Predicted Effects of Side-Chain Swaps in a Minibinder Against a Bacterial PAS Domain-Containing Protein

The target was a PAS domain-containing protein from Salipaludibacillus neizhouensis, possibly one domain of a longer chain. PAS domains are widespread sensory and signalling modules.

Target sequence: MDISCKKILKENKNYYQSFYQYNPDAILSFDLAGIILNGNESVENLTGYSIRELRGSRLNSLVIEEIDSNLLHYLLIKAEEGLIENTKVAIRNKSGERVELAIQTAPLFVNDDVIGIYGILKG

The binder was a 92-residue helical minibinder.

Starting binder sequence, the first parent: QLSRREKFLKQLQKSKSDTLSKLFLLLQQLLQSIIEILENELSESLSKSTKSKIFVAFNFYDDDDDDDDDDDDDDDDDDFVDFLIDFVRQQQ

Predicted structure:
């Protein structure tokens, strides 16, 4: 990879990270199995958890599902179908409190493959 | 008949979400570029499963490490790309 390509890639990575990290919207990412991969500073503020505490944990450890609910599975399926979903969720923050939120989920594509999912949380 | 990607792009336009649209443009372009670089370095197309693992590694990469990679043959200062190359080779 030549020096121009390395510079452009690094600049794009830095710009993405600045946009992502300091975005006022809480942006959470997870894989197709529902494992939390990352979240920005707004996720930490909203949930009370650090990203180090959240990474690698299951999404259902944060998002409260009622008995017999399939909300998380539904969101995973819809993202794999290429669909943006908007719905209501509840989370349990680090203090143990129930917080009602809106979540917007969207697929991440590489070509025609869905390889991950974003969730934008709005309180 | 629209592909999943085309359906997504139509939904994205209708959503008028500035955050989601910009997230898509920035991260999509970044990951697509990373995948293309890796496919060129490895001289092969990467499977969906491998692309998903690259996305996982991208999210877990710790770039506060001041590792010196200047002895690579591509003379790349971005340890992140070298980390991903090694990661992909371990998965294969």
């Amino acid at each position: 990879m030549d020096i121009s390509c390395k510079k452009i890639l690094k600049e794009n990575k830095n710009y993405y990270q600045s946009f992502y990290q300091y975005n006022p919207d809480a942006i959470l990412s997870f894989d197709l199995a529902g494992i939390i991969l990352n979240g920005n500073e707004s996720v930490e503020n909203l949930t009370g958890y650090s990203i180090r505490e959240l990474r690698g944990s299951r999404l259902n450890s944060l998002v409260i599902e009622e008995i017999d609910s399939n909300l998380l599975h539904y969101l995973l399926i819809k993202a794999e179908e290429g669909l943006i979903e908007n719905t209501k969720v509840a989370i349990r923050n680090k203090s143990g409190e129930r917080v009602e939120l809106a979540i917007q989920t969207a697929p991440l594509f590489v070509n025609d493959d869905v390889i991950g999912i974003y969730g934008i949380l709005k309180g | 008949q629209l592909s999943r990607r085309e359906k997504f792009l139509k939904q994205l336009q209708k959503s008028k979400s500035d955050t989601l649209s910009k997230l898509f443009l920035l991260l999509q372009q970044l990951l697509q570029s990373i995948i293309e670089i890796l496919e060129n370095e490895l001289s092969e197309s990467l499977s969906k499963s491998t692309k998903s693992k690259i996305f996982v590694a991208f999210n877990f990469y710790d770039d506060d490490d001041d590792d010196d990679d200047d002895d690579d043959d591509d003379d790349d200062d971005d340890d992140f790309v070298d980390f991903l190359i090694d990661f992909v080779r371990q998965q294969q």

The modelled site on the target had three parts. The first was an N-terminal helical face, with Leu9, Tyr16 and Phe19 set among Lys6, Lys10 and Lys13. The second was a largely nonpolar sheet surface including Leu37, Ala106, Leu108, Val110 and Ile120. The third was a polar rim with Glu80, Asn111, Asp112 and Asp113. Binder helix 2 lay across the first two, while helices 1 and 3 also reached the rim. Structures and binding effects alike were calculated, not measured.

The first mutant carried two swaps, leucine 31 to lysine in helix 2 and phenylalanine 80 to glutamine in helix 4. Its predicted affinity decreased, and the parent was kept. Leu31 had packed against target Leu108, whereas Lys31 hydrogen-bonded to target Asn111. At the other site, contact with target Lys13 changed from packing to a hydrogen bond. The binding pose also shifted. A likely factor is that a charged lysine is a poor substitute for leucine beside Leu108.

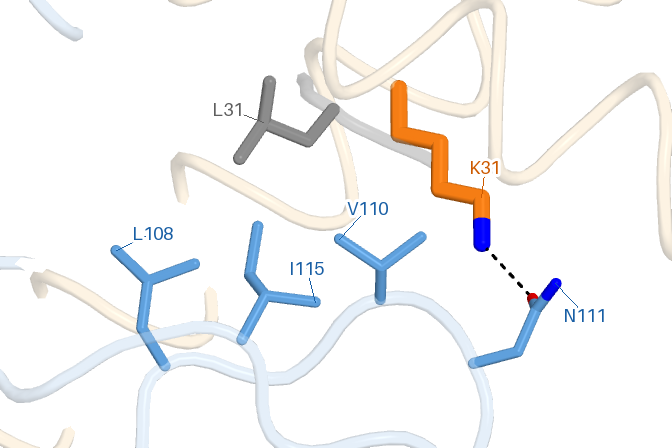
Leucine 31 to lysine, with the old side chain in gray, the new one in orange and target residues, including Leu108 and Asn111, in blue. Here and below, any dashes link polar atoms that lie close in one sampled model; the text goes by what most predictions agree on, which may be fewer bonds.

The next mutant combined leucine 20 to threonine in helix 2 with aspartate 78 to leucine in helix 4. It ranked lower than the parent, which stayed in place. Leu20 had packed on target Ile84, Gln104, Ala106 and Ile120; Thr20 kept only Ile120. Leu78 gained packing on target Lys6, where Asp78 had made no lasting contact. The smaller, more polar threonine probably covered too little of the nonpolar surface.

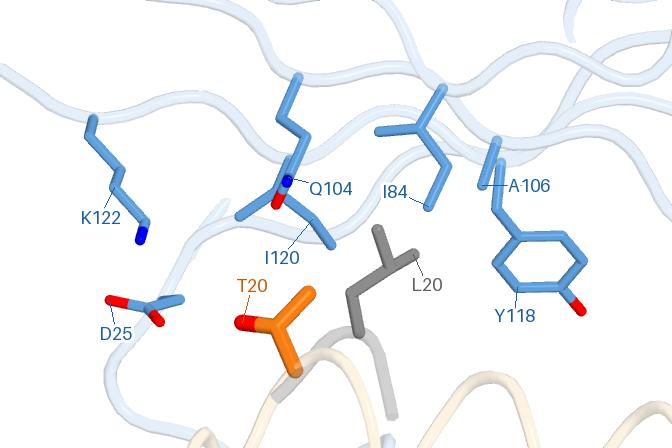
Leucine 20 to threonine, with target residues including Ile84, Gln104, Ala106 and Ile120.

Leucine 30 to alanine, in helix 2, was then paired with asparagine 59 to proline, in helix 3. The pair was computed to be strongly unfavorable, so the parent did not change. Leu30 had packed on target Leu9, Asn12, Lys13 and Tyr16, of which Ala30 retained only Asn12. Asn59 had hydrogen-bonded to target Ser29 and packed on Leu37 and Asn38; Pro59 packed on Tyr16 instead. Alanine was probably too small to fill leucine's place.

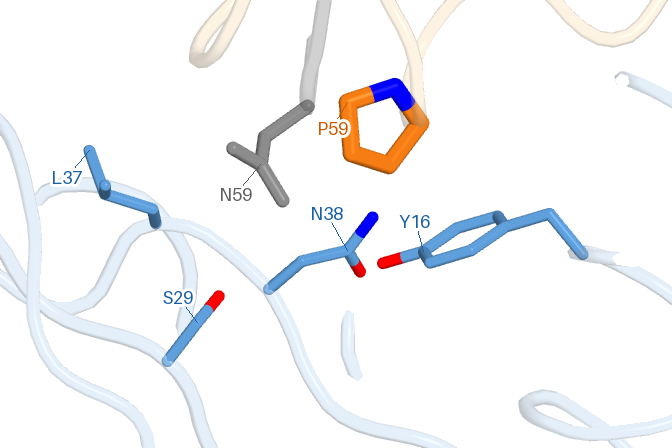
Asparagine 59 to proline, with target residues Tyr16, Ser29, Leu37 and Asn38.

Four swaps came together in the following mutant: arginine 4 to valine and leucine 12 to glutamine in helix 1, leucine 20 to glutamine in helix 2, and phenylalanine 58 to alanine in helix 3. The modelled interface deteriorated severely, and the parent was retained. Val4 lost Arg4's hydrogen bonds to the backbone of target Glu80 and Asp112. Gln12 only grazed Ile84, and Ala58 lost contact with Tyr16. Gln20 gained a hydrogen bond to Gln104 but gave up Ile84 and Ala106. The loss of nonpolar surface at several sites at once may explain the size of the drop.

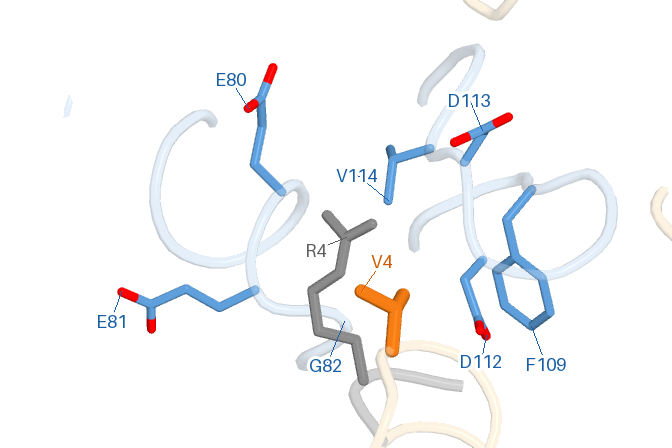
Arginine 4 to valine, with target residues including Glu80, Phe109 and Asp112.

Another mutant carried phenylalanine 8 to methionine in helix 1, leucine 30 to tyrosine and glutamine 32 to asparagine in helix 2, and lysine 51 to methionine in helix 3. It was predicted to be damaging, and the parent stood. Met8 still packed on target Ile84, Pro107 and Phe109, and its backbone hydrogen-bonded to Gly82. Tyr30 kept all of Leu30's contacts. Asn32, however, lost the hydrogen bonds to Asn111, and Met51 packed on Val110 without Lys51's salt bridge to Asp113. Losing that charge pairing is one plausible cause.

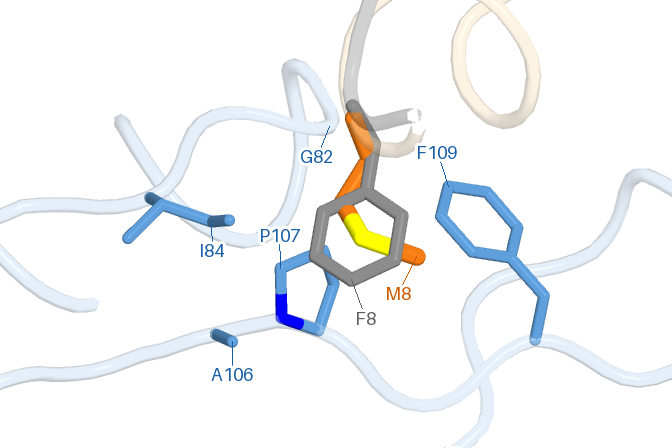
Phenylalanine 8 to methionine, with target residues including Ile84, Pro107 and Phe109.

Leucine 23 to lysine in helix 2 and phenylalanine 60 to valine in helix 3 were tried next. Predicted affinity decreased, leaving the parent unchanged. Leu23 had packed on target Tyr16, Phe19 and Tyr118. Lys23 kept Phe19 and formed a salt bridge with Asp25, but lost both tyrosines. Val60 kept Arg55 and lost Leu37. The new salt bridge apparently did not repay the lost nonpolar packing.

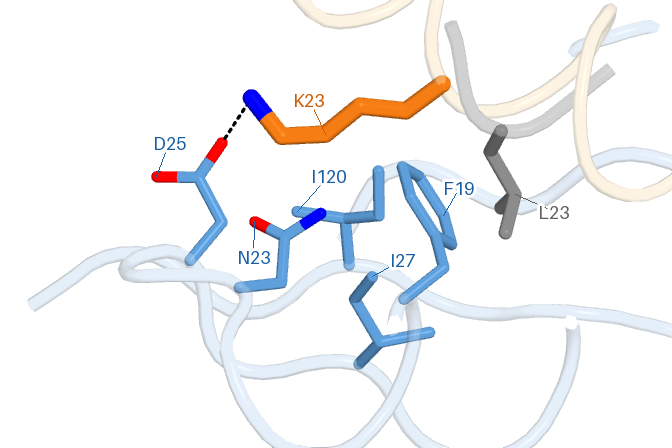
Leucine 23 to lysine, with the old binder laid onto the new pose and target residues including Phe19, Asp25 and Ile120.

The mutant after that held serine 15 to histidine in helix 1, leucine 23 to phenylalanine and leucine 26 to methionine in helix 2, and asparagine 59 to leucine in helix 3. It ranked far lower than the parent, which was kept. Phe23 actually gained packing on target Tyr20 and Ile27, and Met26 held Tyr15, Tyr16 and Phe19. His15 made only marginal contact. Leu59 lost the hydrogen bond to Ser29 and merely skimmed its neighbors. The loss of asparagine's polar group may have contributed, but the contacts do not account for so large a fall.

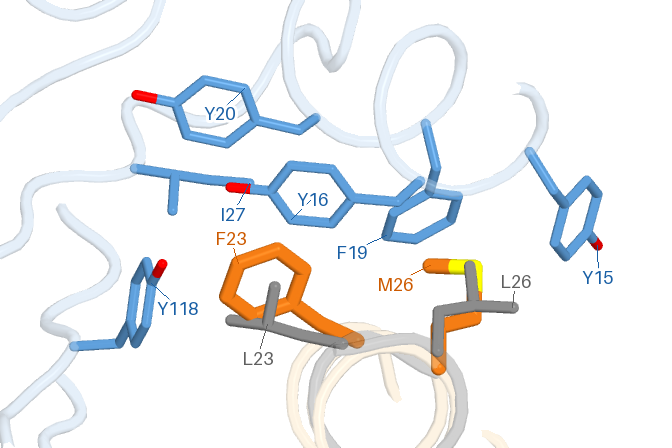
Leucine 23 to phenylalanine and leucine 26 to methionine, with target residues including Tyr16, Phe19, Tyr20 and Ile27.

Arginine 5 to threonine in helix 1 was joined by serine 52 to arginine in helix 3. This pair was predicted to be advantageous and became the new parent. Arg5 had hydrogen-bonded to the backbone of target Asn111; Thr5 kept the packing on Phe109 and hydrogen-bonded to Asp112 instead. Ser52 had hardly met the target, whereas Arg52 packed on Leu32 and Ile115, formed a salt bridge with Glu80 and hydrogen-bonded to the backbone of Val114. Arginine's charge and size plausibly suit this spot, although the two swaps were not separated.

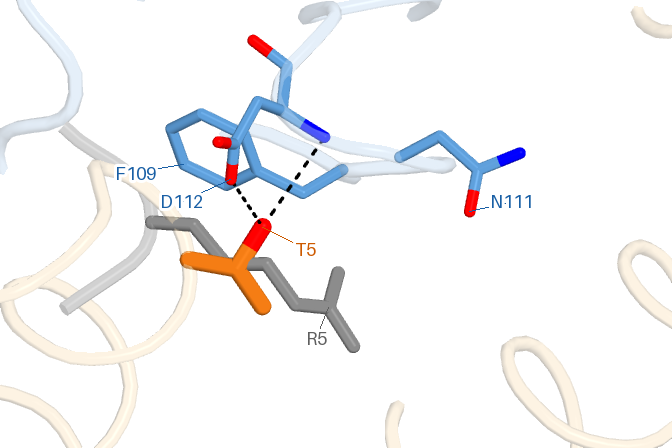
Arginine 5 to threonine, with target residues Phe109, Asn111 and Asp112.

On this parent, phenylalanine 8 to glutamate and glutamine 11 to alanine in helix 1 were combined with phenylalanine 80 to glutamine and aspartate 82 to glutamate in helix 4. The result was computed to be highly unfavorable, and the parent remained. Glu8 and Ala11 both lost lasting contact with the target, abandoning Ile84, Pro107 and Phe109 as well as the hydrogen bonds to the backbone of Gly82 and Ile84. Gln80 still met Lys13, but Glu82 lost Asp82's salt bridge with Lys6. A charged glutamate is probably ill suited to the nonpolar patch that Phe8 had covered.

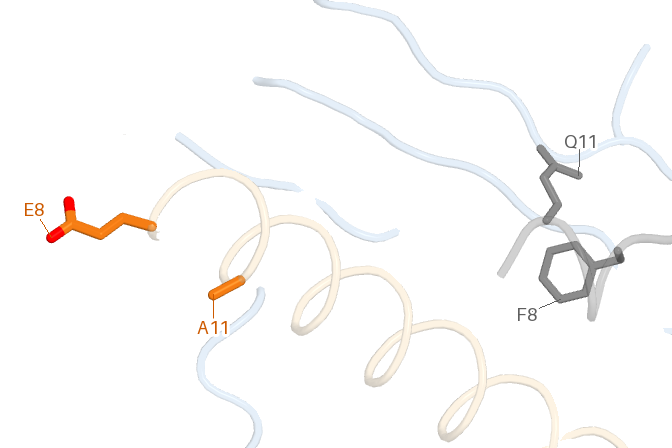
Phenylalanine 8 to glutamate and glutamine 11 to alanine, with the old binder laid onto the new pose and no target residue close enough to be drawn.

Phenylalanine 24 to tyrosine, glutamine 32 to isoleucine and isoleucine 37 to leucine, all in helix 2, then accompanied lysine 48 to proline in helix 3. Together they were predicted to be tolerated, with affinity about level; the parent was not replaced. Tyr24 kept target Leu108 but lost Ala106, Pro107 and Tyr118. Ile32 only brushed Val110, Leu37 packed on Met1 and Leu9, and Pro48 still packed on Asp113. The contacts do not show why the losses cost so little.

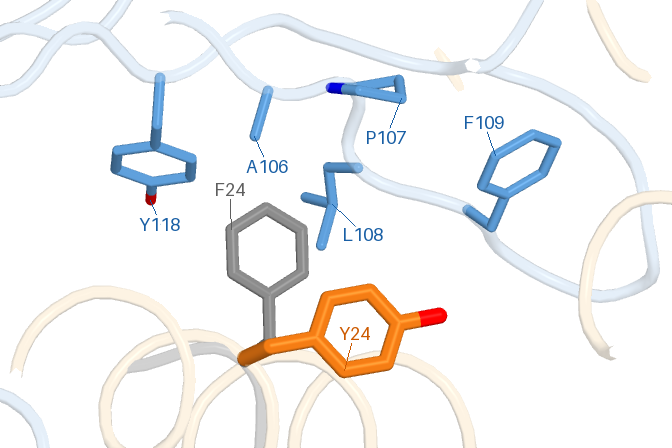
Phenylalanine 24 to tyrosine, with target residues including Ala106, Pro107, Leu108 and Tyr118.

In the acidic loop between helices 3 and 4, aspartate 62 to glutamine and aspartate 66 to glutamate made up the next mutant. Predicted affinity was essentially unchanged, and the parent carried on. Neither aspartate had held the target; Gln62 only grazed Arg55, and Glu66 made no lasting contact. Little effect would be expected from side chains so loosely engaged.

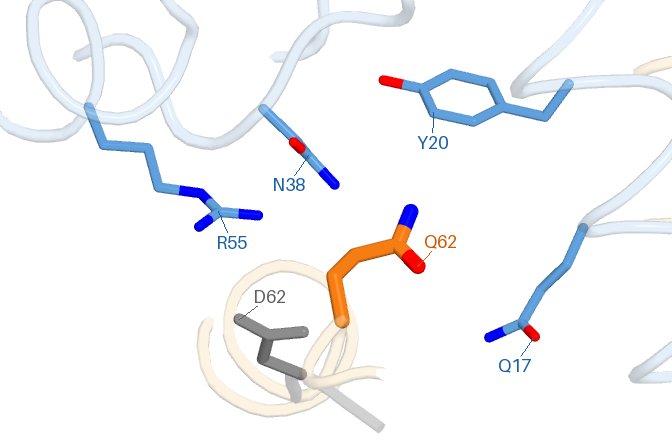
Aspartate 62 to glutamine, with target residues including Gln17, Asn38 and Arg55.

Leucine 27 to glycine in helix 2 was grouped with aspartate 62 to proline and aspartate 63 to asparagine in the loop, and aspartate 77 to isoleucine in helix 4. The modelled interface improved, and this mutant became the parent. Gly27 gave up Leu27's packing on target Tyr16, Leu108 and Tyr118, and Asn63 lost a salt bridge with Lys13. Pro62, like Asp62, made no lasting contact. Ile77, by contrast, packed on Lys6, Leu9 and Lys10, where Asp77 had barely reached Lys10. That added nonpolar contact may have outweighed the losses, but no swap was tested alone.

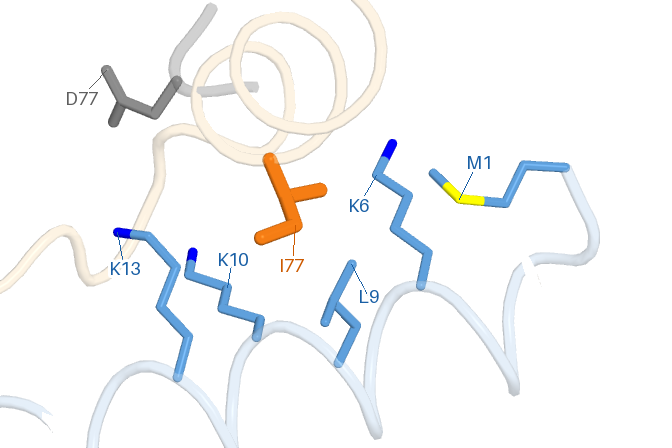
Aspartate 77 to isoleucine, with the old binder laid onto the new pose and target residues including Lys6, Leu9 and Lys10.

Two helix 2 swaps followed, glutamine 28 to serine and serine 33 to isoleucine. They ranked level with the new parent, which was kept. Ser28 hydrogen-bonded to the backbone of target Phe109, which Gln28 had only skimmed. Ile33 packed on Leu9 and Asn12 but lost Ser33's hydrogen bond to Asn12. Gains and losses may simply have balanced.

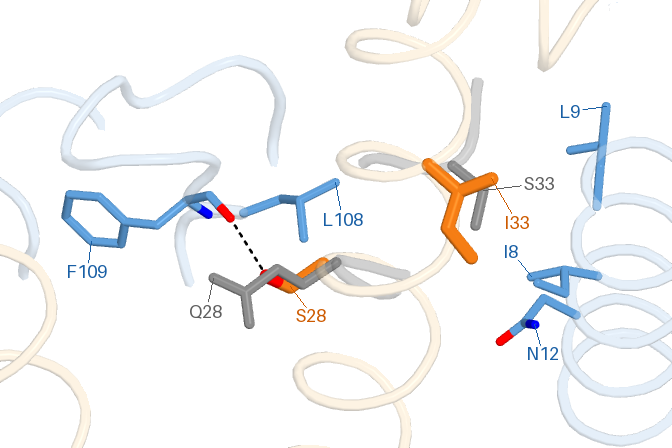
Serine 33 to isoleucine and glutamine 28 to serine, with target residues including Leu9, Asn12 and Phe109.

Leucine 23 to glutamate, glutamine 29 to tryptophan and glutamine 32 to lysine in helix 2 were next combined with aspartate 64 to glutamate in the loop. Predicted affinity decreased sharply, and the parent held. Glu23 hydrogen-bonded to target Tyr16 but lost Phe19 and Ile27. Trp29 packed on Ile8, Leu9 and Asn12 in place of a backbone hydrogen bond to Asn12, Lys32 lost the hydrogen bond to Asn111, and Glu64 stayed clear of the target. A charged group at position 23 likely fits poorly among aromatic and nonpolar neighbors.

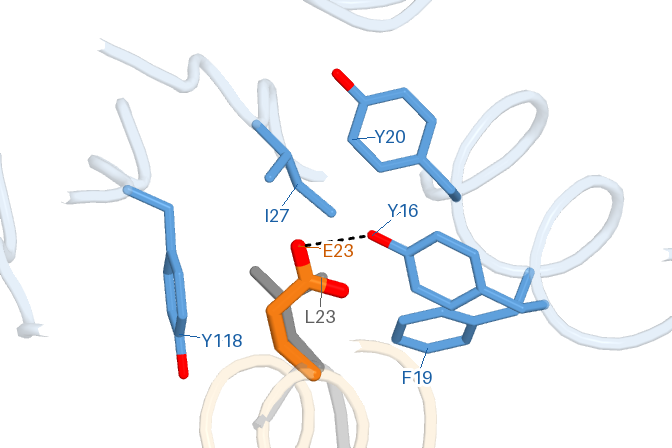
Leucine 23 to glutamate, with target residues including Tyr16, Phe19, Ile27 and Tyr118.

The mutant that followed had threonine 19 to tyrosine and serine 33 to threonine in helix 2, lysine 51 to leucine in helix 3 and isoleucine 77 to glutamate in helix 4. It was predicted to be severely damaging, so the parent was unchanged. Tyr19 exchanged contacts with target Asp25 and Ile120 for Phe19 and Asn23. Thr33 preserved Ser33's contacts, Leu51 lost the salt bridge with Asp113, and Glu77 lost Lys6. The missing charge pairing at position 51 may have contributed.

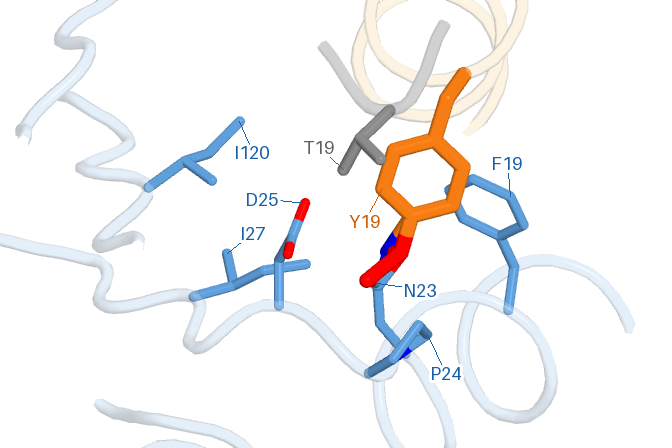
Threonine 19 to tyrosine, with target residues including Phe19, Asn23, Asp25 and Ile120.

Leucine 23 to isoleucine and serine 33 to methionine in helix 2, asparagine 59 to valine in helix 3 and aspartate 65 to asparagine in the loop formed another mutant. It ranked far below the parent, which was retained. Ile23 kept target Phe19, Ile27 and Tyr118 and added Tyr20. Met33 packed on Ile8 and Leu9 but lost the hydrogen bond to Asn12. Val59 still packed on Leu37 and Asn38, with only its backbone hydrogen-bonding to Asn38, and Asn65 made no lasting contact. These modest changes do not explain the large drop.

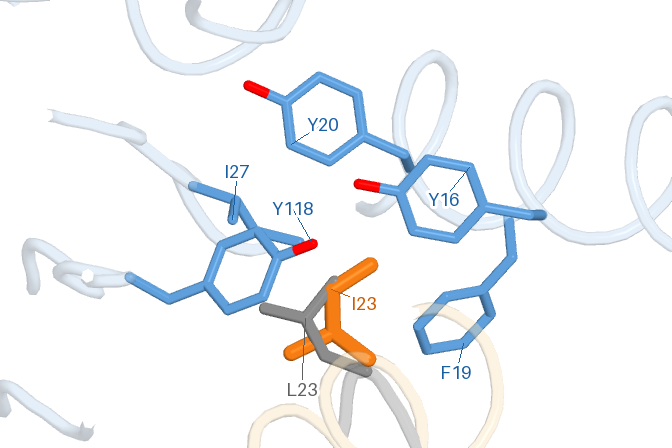
Leucine 23 to isoleucine, with target residues including Phe19, Tyr20, Ile27 and Tyr118.

Glutamine 28 to serine returned, this time with aspartate 66 to glutamate. The combination was computed to be neutral, and the parent stayed. Ser28 again hydrogen-bonded to the backbone of target Phe109, while Glu66 remained out of contact. The hydrogen bond from Ser33 to Asn12 disappeared, which may have offset the gain.

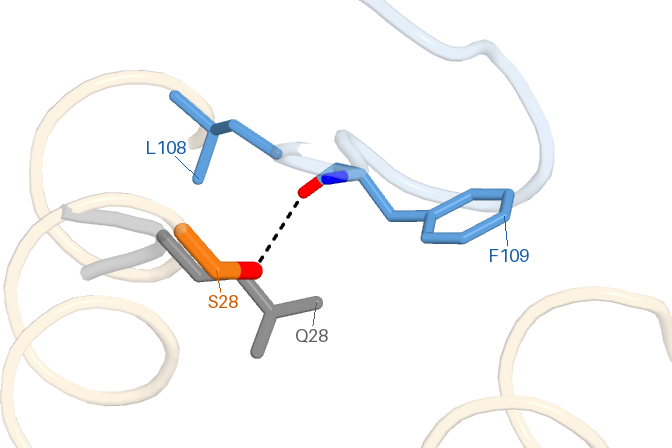
Glutamine 28 to serine, with target residues Leu108 and Phe109.

Glutamine 29 to isoleucine, leucine 30 to asparagine and isoleucine 37 to leucine in helix 2 were joined by isoleucine 77 to aspartate in helix 4. The mutant was computed to be markedly unfavorable and did not displace the parent. Ile29 packed on target Asn12 but lost the backbone hydrogen bond there. Asn30 hydrogen-bonded to the backbone of Asn12 and Lys13 but lost Tyr16. Leu37 lost Cys5, and Asp77 kept only Lys10. Replacing nonpolar side chains with smaller polar ones at positions 30 and 77 probably weakened the packing.

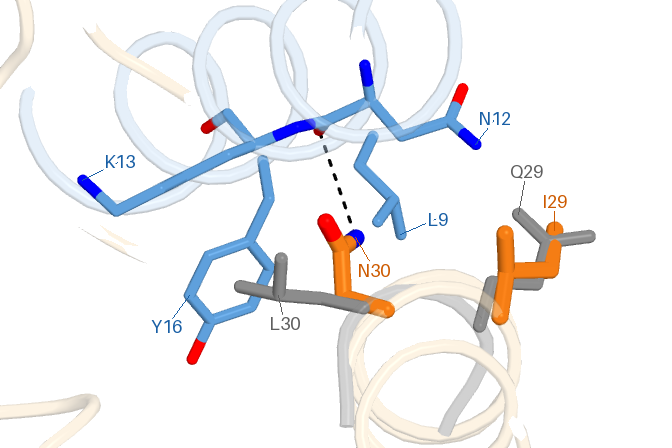
Leucine 30 to asparagine and glutamine 29 to isoleucine, with target residues Leu9, Asn12, Lys13 and Tyr16.

The best-ranked design was therefore the parent with Thr5, Gly27, Arg52, Pro62, Asn63 and Ile77. Its predicted affinity was higher than that of the starting binder, and its modelled interface was confident.

Final binder sequence: QLSRTEKFLKQLQKSKSDTLSKLFLLGQQLLQSIIEILENELSESLSKSTKRKIFVAFNFYPNDDDDDDDDDDDDDIDDFVDFLIDFVRQQQ

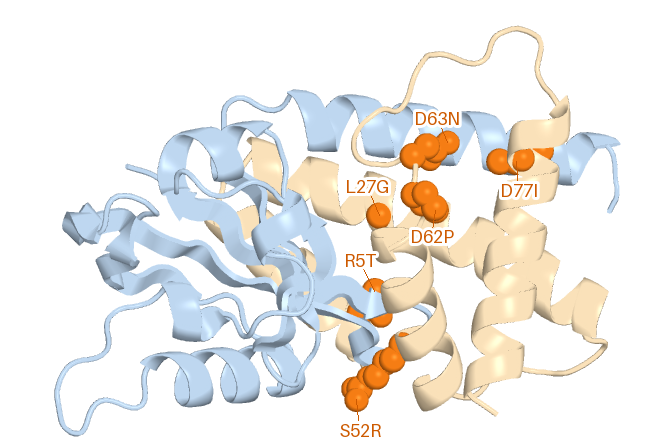
The whole final complex, with the target in pale blue, the binder in pale orange and the side chains that differ from the start as orange spheres.

Overall, the predictions favored a nonpolar core flanked by well-placed polar and charged contacts. Across target Ile84, Ala106, Phe109 and Ile120, they favored keeping Phe8 and Leu20; the polar or charged replacements tried there all came in lower-ranked mutants. Leu23 and Leu30 served the helical face around Phe19 and Tyr16. No mutant changing either one matched its parent, even when contacts were preserved, so contact alone was not a sufficient guide. Ile77 appeared to suit the nonpolar parts of Lys6, Leu9 and Lys10, and acidic replacements there accompanied large losses.

At the rim, the predictions favored Thr5 near Asp112 and the basic side chains Lys51, facing Asp113, and Arg52, facing Glu80. Asn59 was best left as a polar residue near Asn38, since its proline, leucine and valine replacements all sat in much weaker mutants. Position 28 accepted serine, and positions 62 and 66 tolerated change. What to avoid, on this evidence, is placing charge in the nonpolar core, shrinking its large side chains or removing lysine 51's charge. Because the swaps were always made in groups, these remain predicted tendencies, not proven effects of single residues.